Engineer: The target is HipB, a type II toxin-antitoxin system antitoxin from Gammaproteobacteria: MIYSPKQLANQLLLIRTKNNWTQQDIAAKAGVKQATISNFENDPERCQLQTVFKIMQALQVHMQVSDTALNTMSDEDSW

The starting nanobody, numbered sequentially along its chain: QVQLQESGGGSVQPGGSLTLSCAASGYDDSIEVDGWFRQAPGKENEGVAAISYDGSSTTYADSVKGRFTISRDNAKDTVYLRMNSLKPEDTAIYYCASLYYDSSLRAYDLYWGQGTQVTVSS

Predicted complex (target, then binder):
Amino acid sequence: MIYSPKQLANQLLLIRTKNNWTQQDIAAKAGVKQATISNFENDPERCQLQTVFKIMQALQVHMQVSDTALNTMSDEDSW
Amino acid sequence: QVQLQESGGGSVQPGGSLTLSCAASGYDDSIEVDGWFRQAPGKENEGVAAISYDGSSTTYADSVKGRFTISRDNAKDTVYLRMNSLKPEDTAIYYCASLYYDSSLRAYDLYWGQGTQVTVSS
């Protein structure tokens, strides 16, 4: 589950790795500079929310918002 | 249920080397990428290196390129981080993580290890 900008950035880095995409590949798709992708991956809490959505769209993922109770059930019921 | 256990941390002088291991149990075909992250005192954690399950794709943070190497041995379900030319700035708790796709939630999520301390001090 994602609870912070850093957790989001960490997961999106792994998704970029899964697809063998470079920072420049994502920057081109998102319409931003490569430095923007690097800054997001290293310091996501300083990144504008609009830019985060451009990066997610370039990575071909989207955000879902879910109830905290669902997350708690999933972790506890998995034993 | 995937469980991850890091090992290989410790104290080393600048310029030294360490190899971290992340042993997994319960891997299944939903695991797509494994990575190393680190959290230095007073800082947020950051990505260090990642490797796809088949080993064909790797990613490194700029701060570690040329010094760190990620690899995997799928016969042992183990991911390694070989760290050379260590600097005091590399001091952190190092965590391994596995990216998986949960088909019931239609979402990616991470399994996390417990962390292993790496200390580089002069």
């Amino acid at each position: 589950m994602i609870y912070s900008p850093k957790q989001l950035a960490n997961q999106l880095l792994l998704i970029r790795t899964k697809n063998n995409w470079t920072q420049q590949d994502i920057a081109a798709k998102a319409g931003v500079k490569q430095a923007t992708i690097s800054n997001f991956e290293n310091d996501p809490e300083r990144c504008q929310l609009q830019t985060v959505f451009k990066i997610m769209q370039a990575l071909q993922v989207h955000m879902q918002v879910s109830d905290t109770a669902l997350n708690t059930m999933s972790d506890e019921d998995s034993w | 249920q995937v469980q991850l256990q890091e090992s290989g941390g410790g104290s080393v002088q600048p310029g030294g080397s360490l190899t971290l291991s992340c042993a997994a149990s319960g891997y299944d075909d939903s695991i797509e990428v494994d990575g190393w992250f680190r959290q230095a005192p007073g800082k947020e954690n950051e990505g260090v290196a990642a490797i796809s399950y088949d080993g064909s794709s790797t990613t490194y943070a700029d701060s570690v390129k040329g010094r760190f190497t990620i690899s995997r041995d799928n016969a042992k379900d183990t991911v390694y981080l070989r760290m050379n030319s260590l600097k005091p700035e590399d001091t952190a708790i190092y965590y391994c993580a596995s990216l998986y796709y949960d088909s019931s939630l239609r979402a990616y999520d991470l399994y996390w290890g417990q962390g292993t301390q790496v200390t580089v001090s002069s």

Analyst: All structures and effects on binding here are computed estimates, untested by experiment.

Engineer: What do E32N, S52I, Y108L and L110R do to the nanobody?

Analyst: Predicted affinity decreases sharply. In the starting design, binder E32 forms a salt bridge with target K18, while binder Y108 lies against target I15 and K18. The mutations remove that charge and that aromatic ring, but with no reliable pose, the cause is uncertain. The start remains the reference.

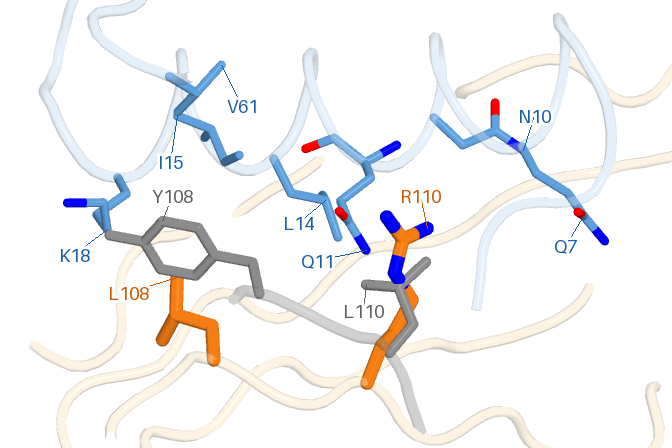
Y108L and L110R, overlaid on the earlier pose near target Q11, L14, I15 and K18, with old side chains gray, new ones orange and target residues blue. Here and below, any dashes link polar atoms that lie close in one sampled model; only those that persist from model to model count as bonds in the text.

Engineer: How about E32P, S52Q, S57Y and Y108W?

Analyst: The modelled interaction gets weaker. Proline cannot keep the salt bridge to target K18, and a bulky tyrosine replaces the CDR2 serine that hydrogen-bonds to target N20 and the T17 backbone. Either could matter, though the new contacts are unresolved.

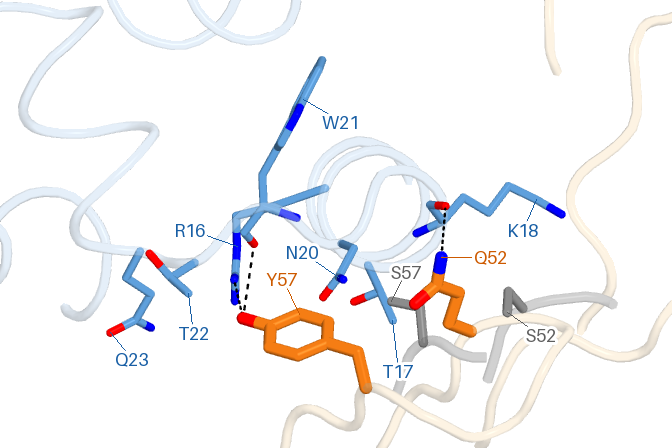
S57Y and S52Q beside target T17, K18 and N20.

Engineer: And V33I, T59I, L99M and L105M?

Analyst: Together they are predicted to be very harmful. Binder V33 and L99 both rest on target L14, so reshaping them may upset a close fit. Isoleucine also lacks the hydroxyl that binder T59 offers target T17. No dependable pose emerges to test either idea.

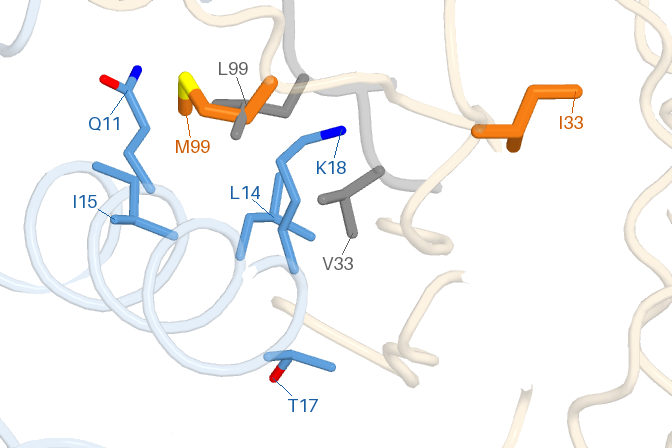
L99M and V33I with target L14, I15, T17 and K18.

Engineer: What happens with Y108E alone?

Analyst: Predicted affinity decreases steeply. This CDR3 tyrosine covers target I15 and K18, hydrogen-bonds to that lysine, and reaches target Q11 through its backbone. Glutamate might seem a natural partner for lysine, yet the complex no longer settles into a clear arrangement. I infer that the ring's broad surface matters more than an added charge.

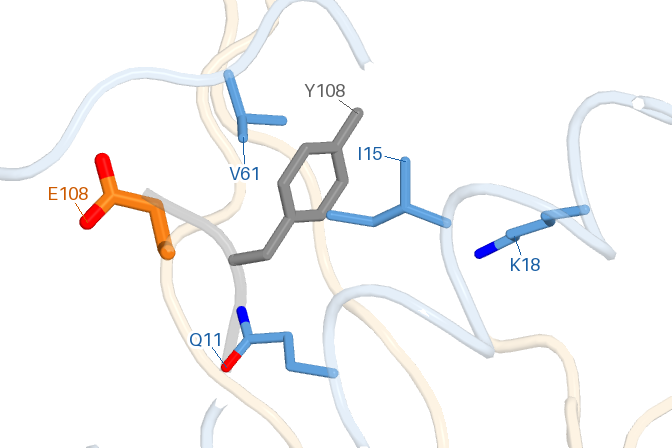
Y108E near target Q11, I15 and K18.

Engineer: What about L99R, Y108Q, D109Q and L110I?

Analyst: The modelled interaction gets much weaker. Arginine brings a positive charge to where binder L99 meets the nonpolar target residues L14 and I15, and the ring at binder 108 goes too. Both look like poor matches, although the placement is too uncertain to tell.

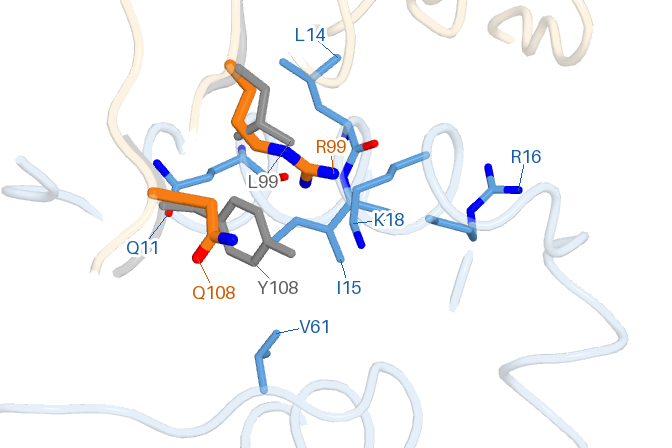
Y108Q and L99R, superimposed on the earlier pose, with target L14, I15 and K18.

Engineer: What does V33A do?

Analyst: Predicted affinity increases, making this the new reference. The CDR1 valine touches target L14, T17 and K18, whereas alanine keeps only K18. Elsewhere, binder T59 stops packing against target T17, and binder L99 and Y108 lose contacts with target Q11. These losses don't explain the gain, though a smaller side chain may relieve crowding against the helix.

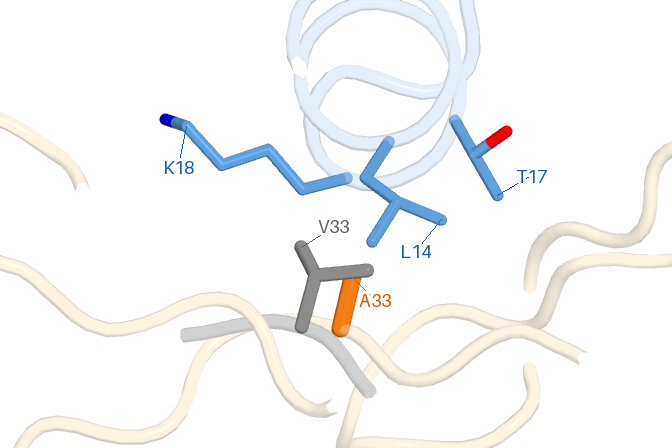
V33A facing target L14, T17 and K18.

Engineer: With that alanine in place, what about D34Q, S52Y, L105A and Y108N?

Analyst: This set is predicted to be strongly harmful. Binder D34 and S52 only graze the target, and L105 has no consistent contact, so the main known sacrifice is Y108's hold on target I15 and K18. Without a trustworthy pose, I cannot exclude crowding by the new tyrosine at binder 52.

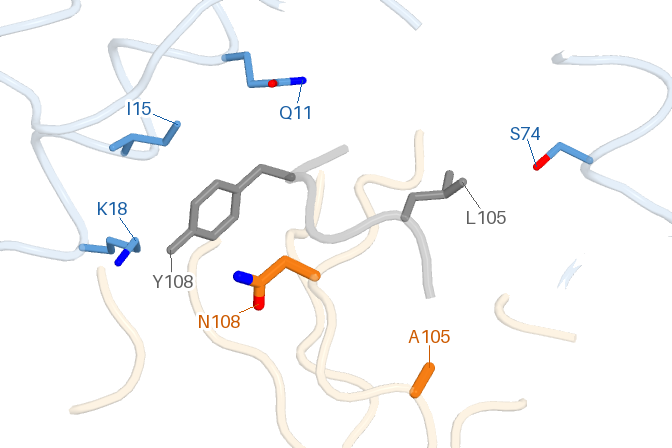
Y108N and L105A, placed on the earlier pose, with target Q11, I15 and K18.

Engineer: And L99V by itself?

Analyst: Predicted affinity decreases a great deal. Leucine at this CDR3 position spans target L14, I15 and K18, while the shorter valine reaches only L14. Binder N45 gains contact with target K6, and the Y108 backbone regains its bond to target Q11, but these don't compensate. The site appears to need leucine's reach and shape as well as its nonpolar character.

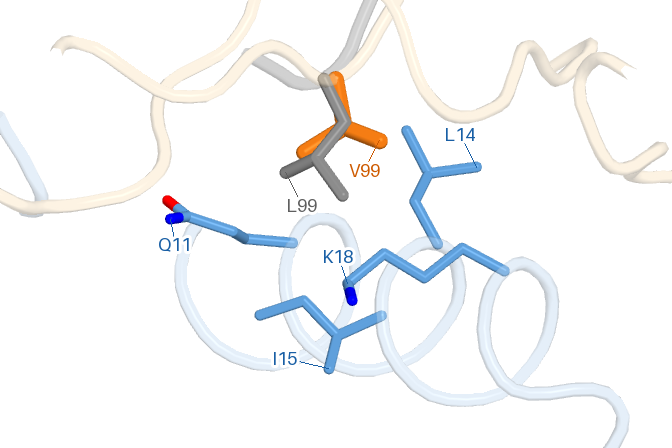
L99V among target Q11, L14, I15 and K18.

Engineer: How does Y108D fare?

Analyst: The modelled interaction gets weaker. Aspartate forms a salt bridge with target K18 and a backbone hydrogen bond to target Q11, but gives up tyrosine's packing against I15 and K18. Binder D109 also loses its bond to the backbone of target M1. As with glutamate, charge seems a poor exchange for the ring.

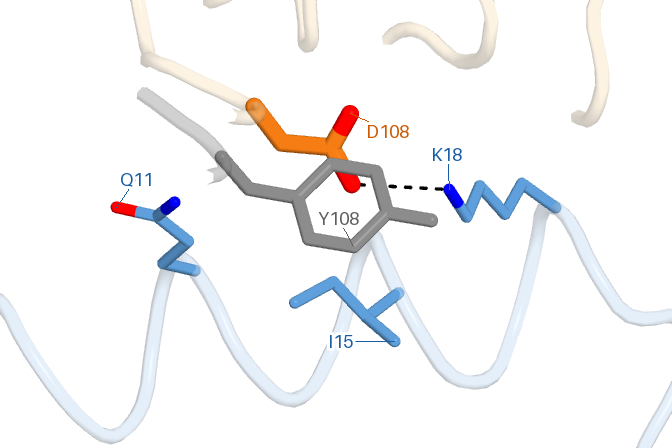
Y108D alongside target Q11, I15 and K18.

Engineer: What comes of A33I, G35E, A97G and Y108G?

Analyst: Predicted affinity decreases drastically, and no convincing pose is found. Bulk returns to binder 33 beside target K18, a charge appears at binder 35 near the nonpolar target L14, and glycine strips away the side chain at binder 108. Any of these could contribute.

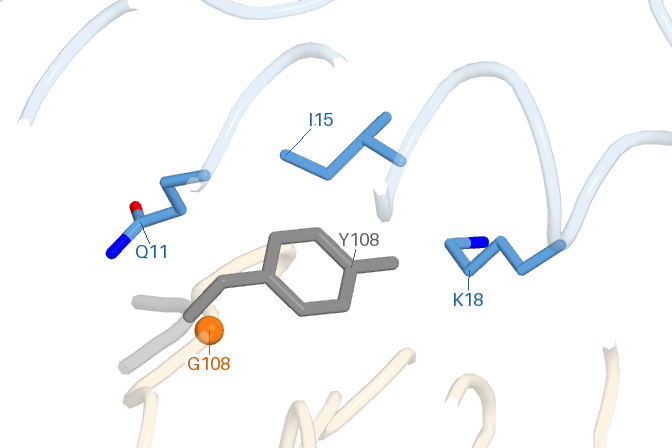
Y108G, mapped onto the earlier pose, near target Q11, I15 and K18.

Engineer: And I51H, S52H, L99I and L110T?

Analyst: The combination is predicted to be very harmful. Binder H52 gains contact with target T17, K18 and N20, and binder T110 hydrogen-bonds to target Q11. However, isoleucine at binder 99 loses target L14 and I15, binder E32 loses its salt bridge, and the hydrogen bonds of framework N45 rearrange. The new contacts apparently cannot offset those losses, though no mutation is isolated.

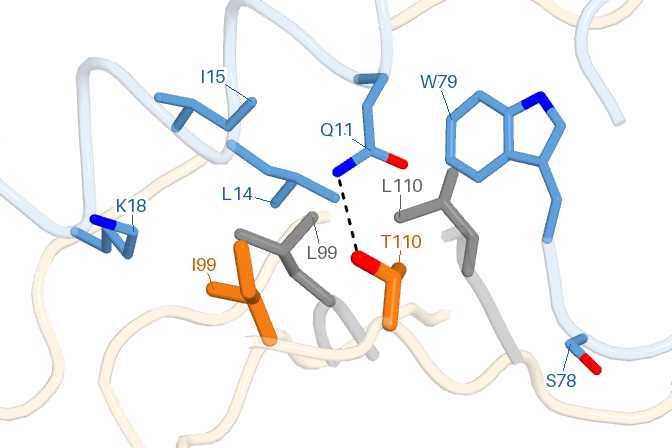
L99I and L110T with target Q11, L14, I15 and K18.

Engineer: What is the effect of S57I?

Analyst: It is predicted to be harmful. Serine hydrogen-bonds to target N20 and the T17 backbone, whereas isoleucine only leans against those residues. Binder N45 also loses its backbone bond to target K6. A bulky nonpolar group probably suits this polar end of the helix poorly.

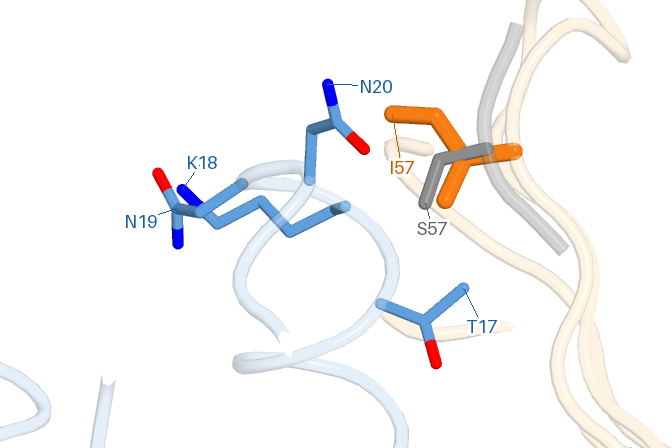
S57I next to target T17 and N20.

Engineer: How about S57A, T59Y, Y108F and L110G?

Analyst: The modelled interaction gets far weaker. These remove the hydroxyls through which binder S57 and Y108 can hydrogen-bond, and put a large ring where binder T59 meets target L13 and T17. The binding geometry is unclear, so this doesn't show whether phenylalanine alone would be tolerated.

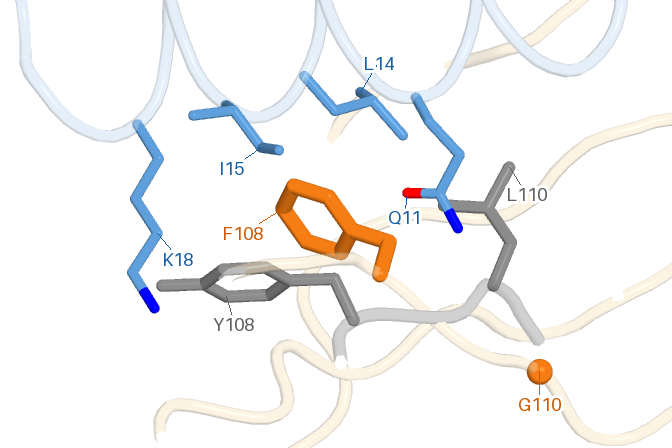
Y108F and L110G near target Q11, L14, I15 and K18.

Engineer: What about D34T, S56R, S57G and D109Y?

Analyst: Predicted affinity increases, and all four pass into the reference. The new residues only brush the target, and the hydrogen bonds from binder 57 and 109 disappear, so those bonds are evidently dispensable here. Meanwhile, binder N45 settles against target K6, binder S52 meets target K18, and the Y108 backbone bonds to target Q11 again. The benefit may come from better seating of the loops, or from shedding two negative charges.

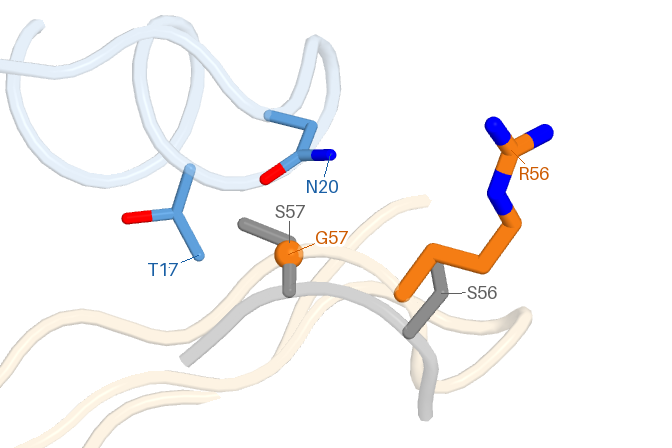
S57G and S56R by target T17 and N20.

Engineer: From there, what do I51W, R56H, L99G and Y108F do?

Analyst: They are predicted to be severely harmful. Glycine removes the leucine that spans target L14, I15 and K18, and phenylalanine cannot make tyrosine's side-chain hydrogen bond to K18. Given the valine result, I suspect L99G, but there is no firm pose to support that.

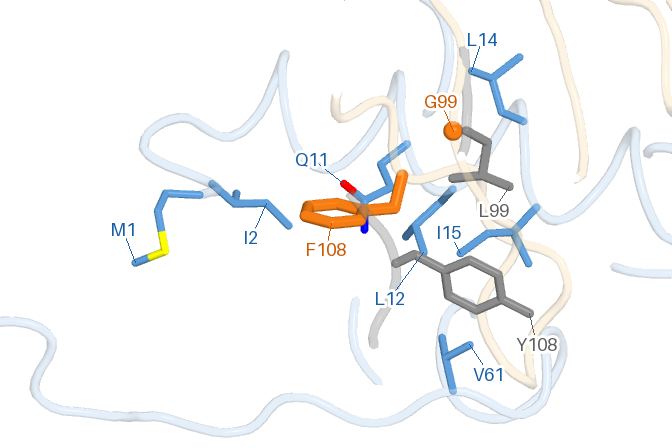
Y108F and L99G, laid over the earlier pose, with target Q11, L14 and I15.

Engineer: And A33T, A50P, T59R and L99F?

Analyst: Predicted affinity decreases sharply, leaving the orientation in doubt. Binder A33 sits against target K18, A50 and T59 against target T17, and L99 across target L14, I15 and K18. Each replacement is larger, so the set may overfill the space along the helix.

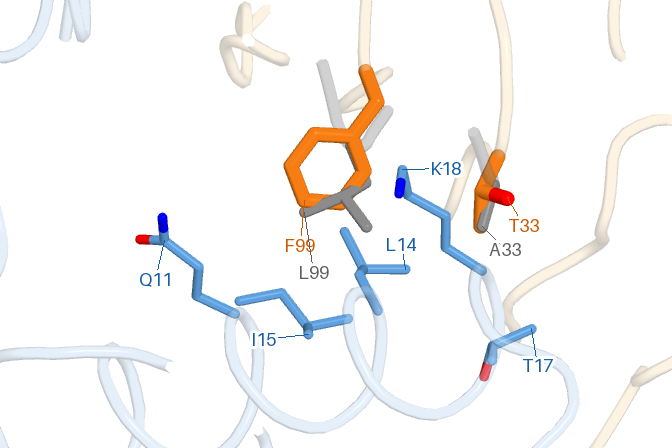
L99F and A33T around target L14, I15, T17 and K18.

Engineer: What happens with T34N, T59Y, L99Y and L110Y?

Analyst: The modelled interaction gets much weaker, and the pose moves. Binder Y99 keeps leucine's partners and Y110 reaches target W79, but Y59 trades threonine's hydrogen bond to target T17 for contact with L13. Binder Y108 loses target I15 and Q11, and binder N45 loses its bond to target N10. The added rings may push the nanobody out of position, despite new CDR2 bonds to target N20.

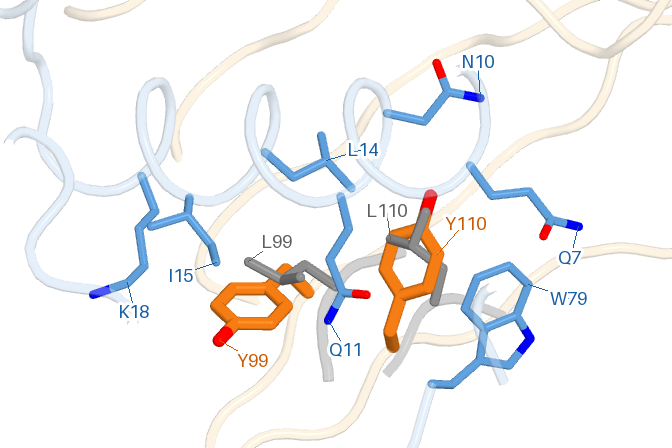
L110Y and L99Y with target Q11, L14, I15, K18 and W79.

Engineer: How do D28T, Y101W, A107V and L110S fare?

Analyst: They are predicted to be helpful, and the reference takes all four. At binder 110, leucine's packing on target N10, Q11 and L14 gives way to serine's side-chain and backbone hydrogen bonds with Q11. Binder T59 also gains contact with target L13. Binder T28 and W101 make no steady contact, and V107 just skims target Q64. Serine is a plausible contributor but is not isolated, and threonine also bonds to Q11 in a design predicted to be much weaker.

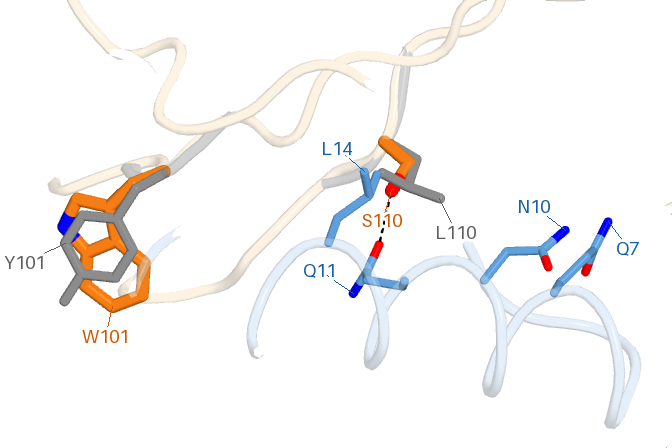
L110S and Y101W with target Q7, N10, Q11 and L14.

Engineer: Which design is best overall?

Analyst: That one, with a confidently modelled interface and far higher predicted affinity than the start. It carries D28T, V33A, D34T, S56R, S57G, Y101W, A107V, D109Y and L110S: QVQLQESGGGSVQPGGSLTLSCAASGYTDSIEATGWFRQAPGKENEGVAAISYDGRGTTYADSVKGRFTISRDNAKDTVYLRMNSLKPEDTAIYYCASLYWDSSLRVYYSYWGQGTQVTVSS

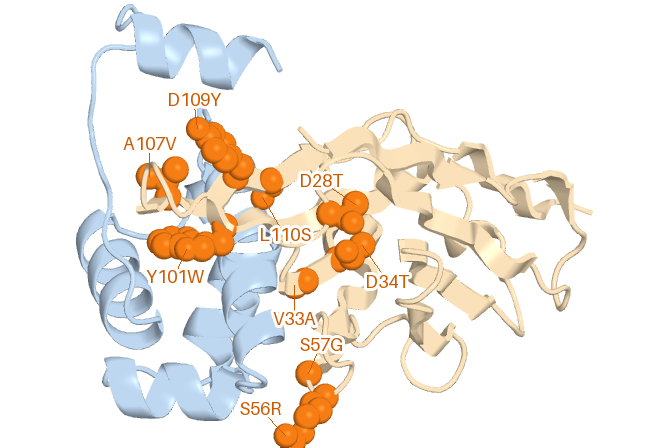
The whole final complex, with the target pale blue, the binder pale orange and side chains that differ from the start as orange spheres.

Engineer: So what does this target want from a binder?

Analyst: The predictions favor a close fit along the target helix from K6 to K18. At the center, they favor leucine at binder 99 across target L14, I15 and K18, and tyrosine at binder 108 against I15 and K18. Target K18 also takes a salt bridge from binder E32, with a small alanine at binder 33.

Around that center, the best design places binder A50 and the hydroxyl of T59 at target T17, and a small polar serine at binder 110 by target Q11. The framework contributes too: binder N45 bonds to target K6 and N10, while binder F37 and W112 rest on N10, with F37 also covering L14.

The single mutations argue against shortening binder L99 to valine, replacing Y108 with an acidic residue, or putting a bulky isoleucine at binder 57. The combined designs suggest, less directly, avoiding several larger side chains along the helix at once. Extra contacts seem to count for little in the predictions when the central packing is disturbed.